The target is a DUF4397 domain-containing protein from Lachnospiraceae, and the binder is a minibinder of 66 residues. Structures and binding effects alike are computed estimates here, not measurements, and only experiments could confirm them.

The target sequence is: MMDFDQEDYGLIADSEEERSIGPFARVRFMHAASGYGPMNIHVDDLAVNQLNFGTASTFATIPDGFAMVTISSSRMPRVALIRRNMLFPAGSVLTAVIVNSPDGLDLKLIPEL

The starting design is: SYISPAEAGPEFGHIRFNSPEGKRQMRRQVRADLRVLRARRKKAGRRKKRLTQRVIDLVEEQFALL

The two are predicted to dock like this:
């Protein structure tokens, strides 16, 4: 009677599934920078190529923590329009929006929760 | 292996905002791009219409500060 065992494996299974994916963030990129052509984006091993103005990429899963984000012109990929070390918190779901600024471009992270 | 926009030349971004003429040219280009986005939004299905509207709103927000 005193052995309340772990017979509710459904609850434990949900818990284990959440832990196995817990140290990740999800991110997509949106190109809202008027006057710029298609863009390439790199975040460590993640690559988005030919992101057209007015569109967004699909969501990608990346490790949590800091990562170097490089946004370059698709026409001249060696030109880094943005190169920024950015924090991607564990469990976050973000849209990173590329916008115009007086100094060129800016990158705004928008939580999707 | 990356180079900056300044190293690549004046055609690569922020130099277009350095002058009153550059700002006027950018405003003209933004208005043209908004016209295209609104036309795209009109023809788009529900999911793409929502995304396109979000782009429109962001573009308008940035250029309301100019």
């Amino acid at each position: 009677m005193m052995d309340f065992d772990q017979e509710d494996y459904g609850l434990i299974a949900d818990s284990e599934e959440e832990r196995s994916i817990g140290p990740f963030a999800r991110v997509r990129f949106m190109h809202a920078a008027s006057g710029y052509g298609p863009m390439n984006i790199h975040v460590d091993d993640l690559a988005v190529n030919q992101l057209n103005f007015g569109t967004a990429s699909t969501f990608a899963t990346i490790p949590d923590g800091f990562a170097m984000v490089t946004i370059s012109s698709s026409r001249m990929p060696r030109v880094a329009l943005i190169r920024r070390n950015m924090l991607f918190p564990a469990g976050s779901v973000l849209t990173a929006v590329i916008v115009n600024s007086p100094d060129g471009l800016d990158l705004k992270l928008i939580p999707e929760l | 292996s990356y180079i900056s926009p300044a190293e690549a030349g004046p055609e690569f971004g922020h130099i277009r905002f350095n002058s009153p003429e550059g700002k006027r040219q950018m405003r003209r280009q933004v208005r043209a791009d908004l016209r295209v986005l609104r036309a795209r939004r009109k023809k788009a299905g529900r999911r793409k219409k929502r995304l396109t509207q979000r782009v429109i709103d962001l573009v308008e927000e940035q250029f309301a500060l100019l």

The starting design meets the target with three segments: a long N-terminal loop and two helices. In the loop, the backbone of Ile3 pairs with the backbones of the target's Arg78 and Ala80, while Tyr2 rests against Thr70, Arg78 and Ala80. Further along, Phe12 touches the target's Met76 and His14 touches Gly104. On the first helix, Asp33 hydrogen-bonds through its side chain to Ser34 and to the backbone of Gly35, and both Asp33 and Leu37 lie against Phe53. On the second helix, Leu51, Val55, Leu58 and Val59 cover a largely nonpolar patch that includes the target's Met30, Ala32 and Val97. Arg54 forms a salt bridge with Glu112, although the target's Arg28, of like charge, is also near.

The first design changes phenylalanine 12 to tyrosine and glycine 13 to alanine, both in the loop. Its predicted binding is reduced. Tyr12 keeps the contact with the target's Met76 and adds one with Val79, while residue 13 has no steady contact before or after. The contacts therefore don't explain the loss; one possibility is that alanine, bulkier than glycine, suits this stretch of loop less well. The starting design remains the reference.

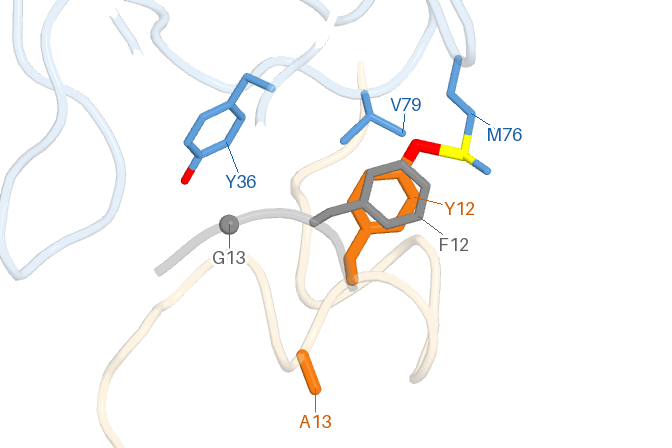
Phenylalanine 12 to tyrosine and glycine 13 to alanine, with the old side chains in gray, the new ones in orange and the target's Tyr36, Met76 and Val79 in blue. Only one of the repeated predictions is pictured each time, with dashes for its possible hydrogen bonds; the description keeps to bonds found in a majority of the models.

The next design again changes phenylalanine 12 to tyrosine, now with arginine 16 to lysine and leucine 66 to valine. It ranks far higher and becomes the best design so far. Tyr12 still touches the target's Met76. Arg16 had no steady contact, whereas Lys16 lies against Asp103, where opposite charges probably help. Nearby, Phe17 now touches Asn100 and pairs backbone to backbone with Pro102, and Asn18 hydrogen-bonds to Asp103. Leu51 gives up its contact with Met30, and residue 66 touches nothing on the target in either form. The three changes came together, so their shares can't be separated.

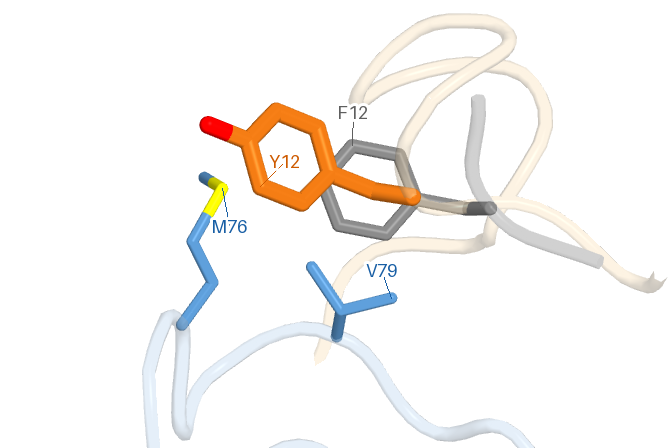
Phenylalanine 12 to tyrosine, beside the target's Met76 and Val79.

On the second helix, the following design changes arginine 54 to isoleucine and valine 59 to phenylalanine. Computed binding goes down by a large margin. Ile54 finds a nonpolar neighbor in the target's Ile110 but can't keep the salt bridge that Arg54 made with Glu112. Phe59 still touches Phe53 but exchanges Ala32 for Ser34. The whole binder shifts, and Lys16 and Phe17 lose contacts at the target's Asp103, Asn100 and Ser101. Losing the charge pair may contribute, as may the bulk of phenylalanine.

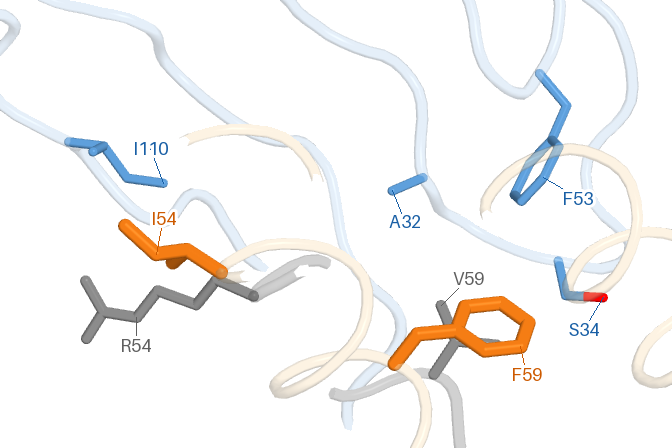
Arginine 54 to isoleucine and valine 59 to phenylalanine, near the target's Ala32, Ser34, Phe53 and Ile110.

Another design, built like the others on the best design so far, changes histidine 14 to serine and leucine 37 to glutamate. The modelled interaction gets much weaker, and the binder can no longer be placed with confidence, so its new contacts can't be read. Before the change, the His14 side chain hydrogen-bonds to the backbone of the target's Leu81 and lies against Leu81, Gly104 and Leu105, while Leu37 sits on Phe53. A likely reason for the loss is that glutamate brings a charge to a nonpolar contact, though the smaller serine may matter too.

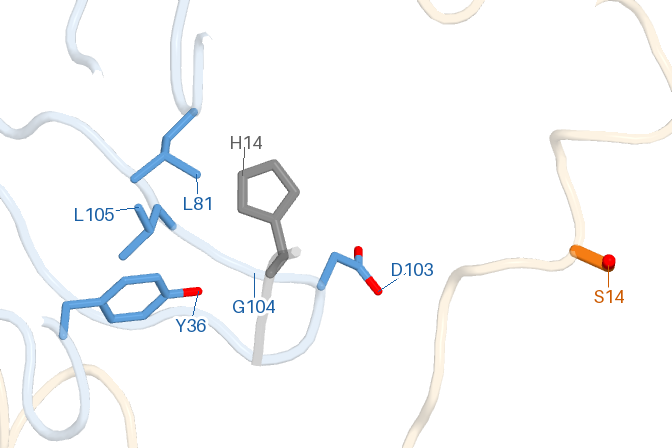
Histidine 14 to serine, near the target's Tyr36, Leu81, Asp103, Gly104 and Leu105.

Two conservative changes on the first helix come next: aspartate 33 to glutamate and arginine 40 to lysine. Together they are computed to be strongly unfavorable, again without a reliable placement. Asp33 had hydrogen-bonded to the target's Ser34 and the backbone of Gly35 while touching Phe53; Arg40 had made only slight contact with Phe53, Gly54 and Thr55. Both changes preserve charge, so length may be what counts: glutamate is longer than aspartate and may not fit the same place.

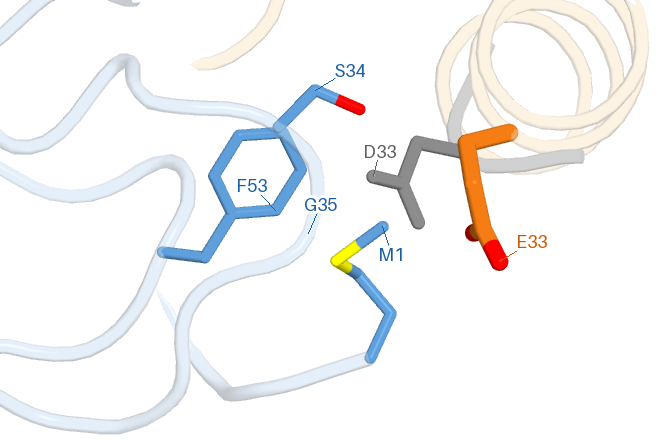
Aspartate 33 to glutamate, near the target's Met1, Ser34, Gly35 and Phe53.

The next design changes isoleucine 3 to alanine, aspartate 33 to serine and glutamine 62 to alanine. Predicted binding is greatly reduced, and no dependable arrangement emerges. Ile3 had touched the target's Val79 as well as pairing through its backbone with Arg78 and Ala80, and Gln62 had rested on Val99. All three replacements are smaller, and serine also lacks aspartate's charge. Less contact surface is a reasonable guess at the cause, but the design can't show which position matters most.

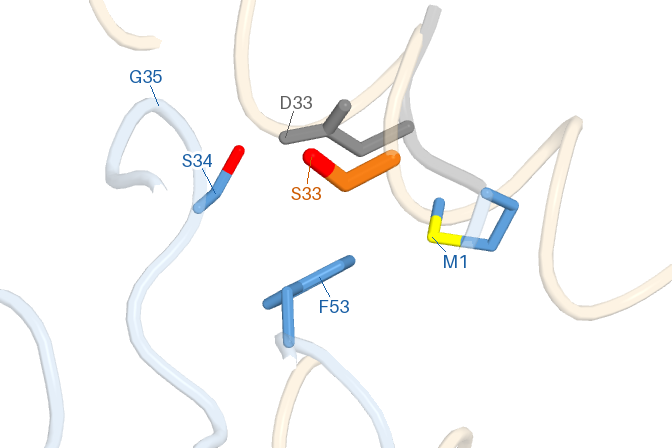
Aspartate 33 to serine, near the target's Met1, Ser34, Gly35 and Phe53.

Serine 4 to proline, asparagine 18 to aspartate and threonine 52 to isoleucine make up the following design. It ranks far lower than the best design so far. Pro4 stays as marginal to the target's Val79 as Ser4 was, and residue 52 has no steady contact in either form. The visible difference is at position 18. Asn18 had paired backbone to backbone with Pro102 and hydrogen-bonded to Asp103; Asp18 holds neither, and Lys16 and Phe17 lose contacts beside it. Repulsion between Asp18 and the target's Asp103 would fit, but the other changes may share the blame.

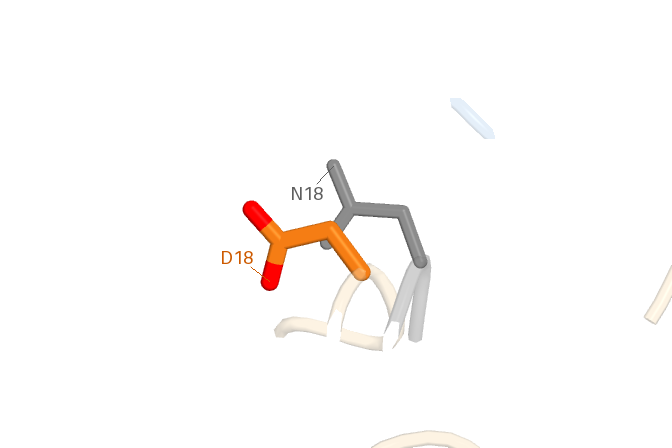
Asparagine 18 to aspartate, with no target residue close enough to be drawn.

The next design changes asparagine 18 to alanine and aspartate 33 to leucine. Computed binding goes down, and the binder shifts on the target. Ala18 has no steady contact. Leu33 touches Ala32 and Phe53 but loses the hydrogen bonds to Ser34 and Gly35, and Lys16 and Phe17 again lose contacts with Asp103, Asn100 and Ser101. New contacts, including a hydrogen bond from the backbone of Met26 to Ser34, don't make up the difference. Both changes remove polar groups that had partners on the target, which may explain the drop.

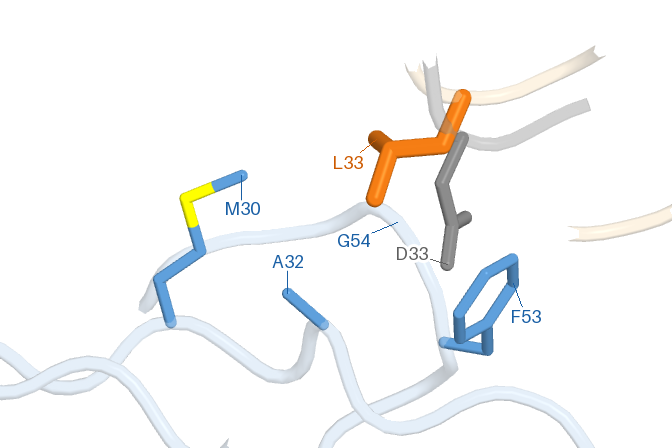
Aspartate 33 to leucine, near the target's Met30, Ala32, Phe53 and Gly54.

Now tyrosine 2 becomes alanine, arginine 54 lysine and leucine 58 glutamate. The modelled interaction gets far weaker, with no trustworthy placement. In the best design so far, Tyr2 lies against the target's Thr70, Arg78, Ala80 and Arg83, Arg54 pairs with Glu112, and Leu58 sits on Ala32 and Val97. Lysine keeps the positive charge at 54, so the likelier causes are the loss of the tyrosine ring and the charge placed against a nonpolar patch.

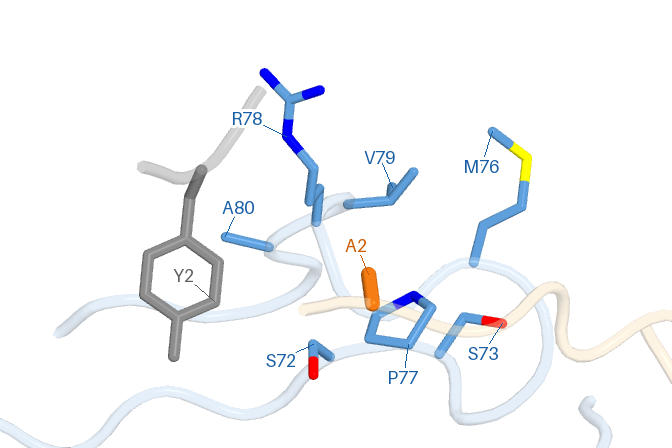
Tyrosine 2 to alanine, near the target's Ser72, Ser73, Met76, Pro77, Arg78, Val79 and Ala80.

Another design combines aspartate 33 to isoleucine, lysine 48 to histidine and glutamine 62 to serine. This set is computed to be highly unfavorable, and the model doesn't settle on a placement. Lys48 had no steady contact to lose, whereas Asp33 had its hydrogen bonds to the target's Ser34 and Gly35, and Gln62 its contact with Val99. Isoleucine can't replace those side-chain hydrogen bonds, a probable part of the cause, though the shorter serine at 62 may also contribute.

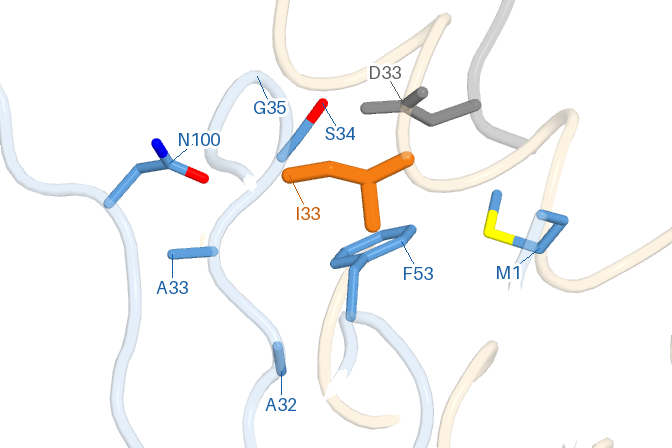
Aspartate 33 to isoleucine, near the target's Met1, Ala32, Ala33, Ser34, Gly35, Phe53 and Asn100.

Isoleucine 15 to phenylalanine and leucine 37 to phenylalanine follow. Predicted binding is reduced by a large margin. Ile15 had touched the target's Gly35 and Tyr36 and hydrogen-bonded to Tyr36 through its backbone; Phe15 has no steady contact. Phe37 gains neighbors, reaching Ala32 and Gly54 as well as Phe53, but the binder shifts, and Lys16 and Phe17 lose their hold near Asp103 and Asn100. The larger rings may simply not fit the original arrangement.

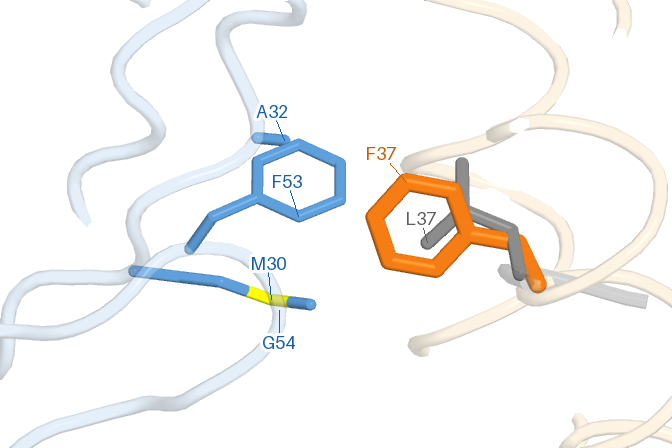
Leucine 37 to phenylalanine, near the target's Met30, Ala32, Phe53 and Gly54.

The next design works entirely in the loop, changing tyrosine 2 to glutamate, isoleucine 15 to tyrosine and lysine 16 to leucine. It ranks lower. None of the three new residues holds a steady contact, and Ile3 loses both its backbone pairing with the target's Arg78 and Ala80 and its contact with Val79. Glu2 might have been expected to attract Arg78 and Arg83, yet the model shows no such pairing. At 16, leucine lacks the charge that suited Asp103, which may be one reason among several.

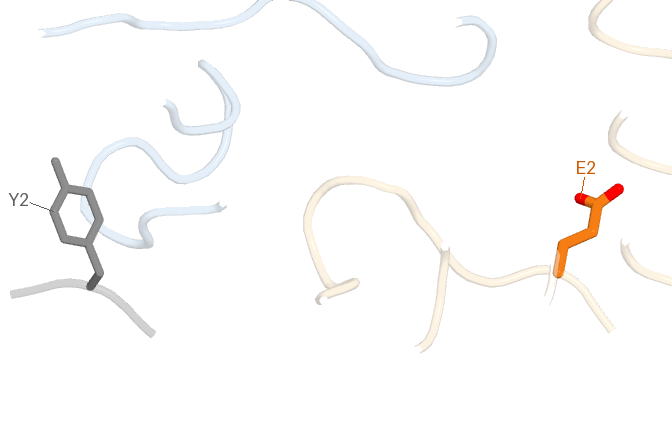
Tyrosine 2 to glutamate, with no target residue close enough to be drawn.

On the second helix, lysine 48 becomes proline, leucine 58 serine and glutamate 61 glutamine. Computed binding goes down steeply, and the placement becomes unreliable. Leu58 had covered the target's Ala32 and Val97, and Glu61 had formed a salt bridge with Lys108. Serine is smaller and more polar than leucine, and neutral glutamine can't form a salt bridge, so weaker contact at both places is plausible. Lys48 touched nothing steadily, but proline can disturb a helix, so its part remains open.

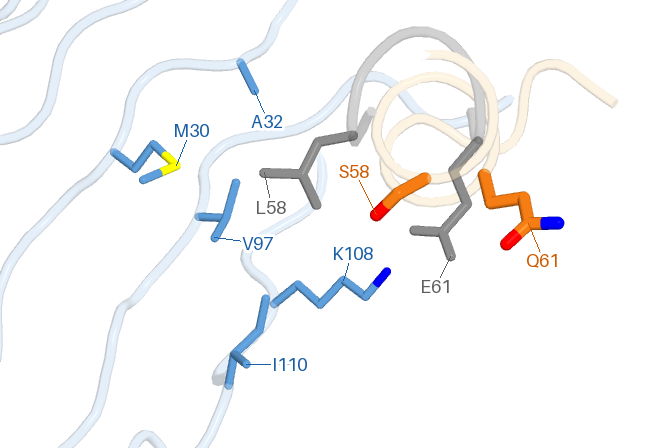
Leucine 58 to serine and glutamate 61 to glutamine, near the target's Met30, Ala32, Val97, Lys108 and Ile110.

The following design changes tyrosine 2 to leucine, lysine 16 to isoleucine and arginine 40 to asparagine. The modelled interaction becomes much weaker, and the binder shifts. All three new residues lack steady contacts. Ile3 loses its backbone pairing with the target's Arg78, Ala8 its contact with Val79, and Tyr12 its contact with Met76. Leucine is nonpolar but has no aromatic ring, which may be why it doesn't replace Tyr2; the lost charge at 16 may add to the effect.

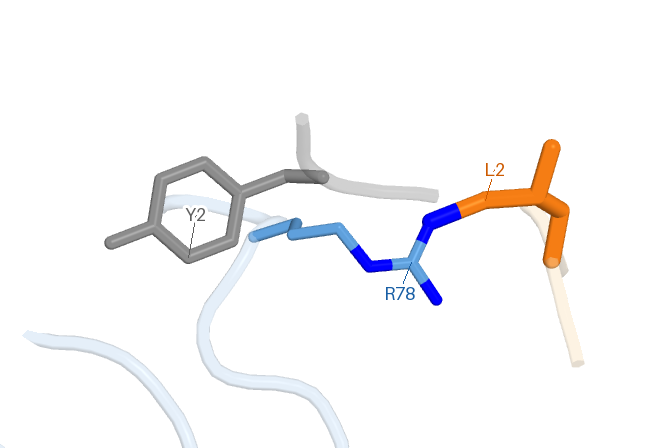
Tyrosine 2 to leucine, near the target's Arg78.

Asparagine 18 to aspartate returns in the next design, this time with valine 30 to phenylalanine. Predicted binding is improved, and this becomes the best design so far. Asp18 loses Asn18's links to the target's Pro102 and Asp103 and sits near Asp103 with like charge, which looks unhelpful. Val30 had barely reached Ser34, whereas Phe30 lies against both Ser34 and Asn100. Its larger surface is the likelier source of the gain, though neither change was tried alone.

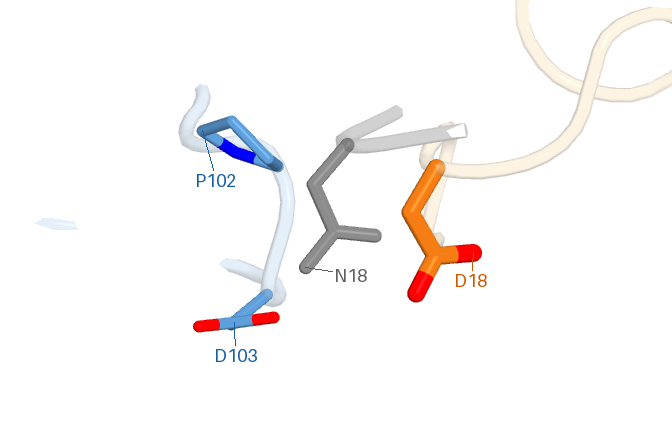
Asparagine 18 to aspartate, near the target's Pro102 and Asp103.

Working from this new reference, a further design changes histidine 14 to serine and glutamine 29 to lysine. It ranks lower. His14 had hydrogen-bonded through its side chain to the backbones of the target's Leu81 and Asp103; Ser14 keeps only a contact with Gly104. Lys29 retains the hydrogen bond from its backbone to Ser34 but loses its side-chain contacts with Ser34 and Gly35. Serine is probably too small to do histidine's work, although the change at 29 may also cost something.

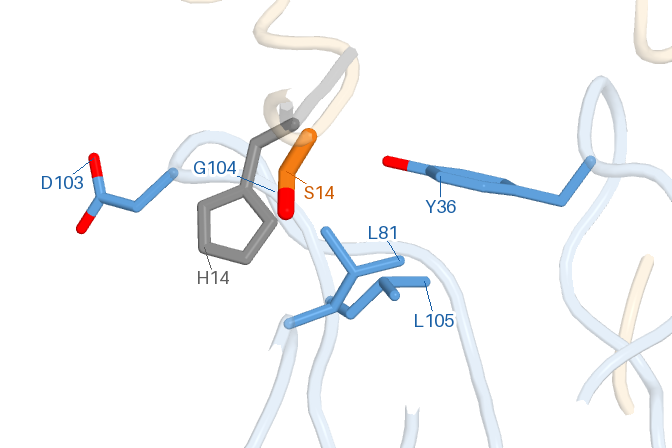
Histidine 14 to serine, near the target's Tyr36, Leu81, Asp103, Gly104 and Leu105.

Lysine 16 to glycine, phenylalanine 17 to glycine and aspartate 33 to leucine form the next design. Computed binding goes down severely, and the binder shifts. Gly16 and Gly17 have no steady contacts, so the touch on the target's Asp103 disappears, along with Phe17's contacts at Asn100, Ser101 and Pro102. Leu33 reaches Met30, Ala32 and Phe53 but again lacks the hydrogen bonds to Ser34 and Gly35. Glycine has no side chain to offer, a simple explanation for the loss in the loop. The reference stays as it was.

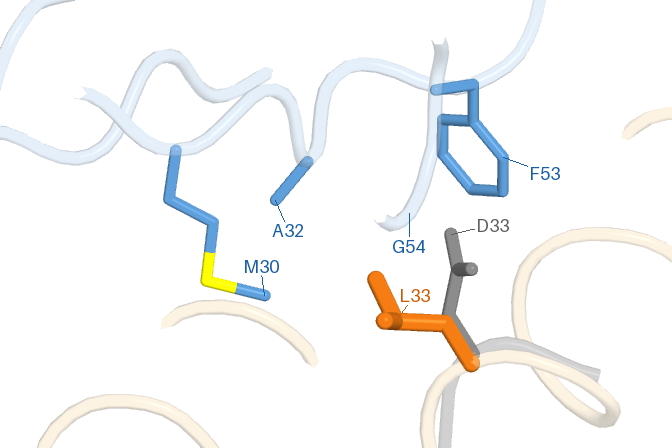
Aspartate 33 to leucine, near the target's Met30, Ala32, Phe53 and Gly54.

The best design overall is therefore the one that brought in Asp18 and Phe30. It also carries Tyr12, Lys16 and Val66, and it is predicted to bind far better than the starting design.

The final sequence is: SYISPAEAGPEYGHIKFDSPEGKRQMRRQFRADLRVLRARRKKAGRRKKRLTQRVIDLVEEQFALV

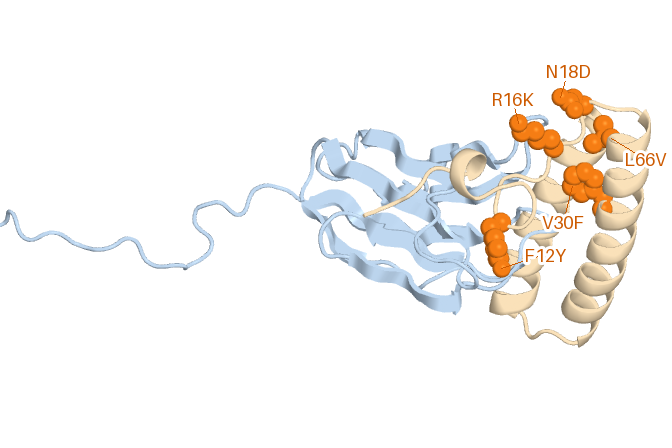
The whole final complex, with the target in pale blue, the binder in pale orange and the side chains that differ from the starting design as orange spheres.

Taken together, the predictions favor a binder that holds this target along both its loop and its helices. At the start of the loop they favor tyrosine at 2, against the target's Thr70, Arg78, Ala80 and Arg83; alanine, glutamate and leucine all accompany losses. They also favor histidine at 14, isoleucine at 15, and lysine at 16 beside Asp103, followed by phenylalanine at 17. Position 18 is less certain, since aspartate appears in both a much weaker design and the best one.

On the first helix, the clearest preference is for aspartate at 33, facing Ser34 and Gly35. Glutamate, serine, leucine and isoleucine each appear only in designs that rank lower, though always with other changes. Leucine at 37 suits Phe53 better than glutamate or phenylalanine appears to, and a large aromatic at 30 looks useful beside Ser34 and Asn100. On the second helix, the predictions favor arginine at 54 near Glu112, a nonpolar leucine at 58 over Ala32 and Val97, and glutamine at 62 against Val99.

What to avoid follows from this: charge set against the nonpolar patches, small residues where a side chain fills space, and greasy replacements for Asp33. New contacts alone are a poor guide, because several weaker designs gain some while the binder shifts and loses others. Most changes were tried in groups, so these are preferences to test one at a time rather than settled rules.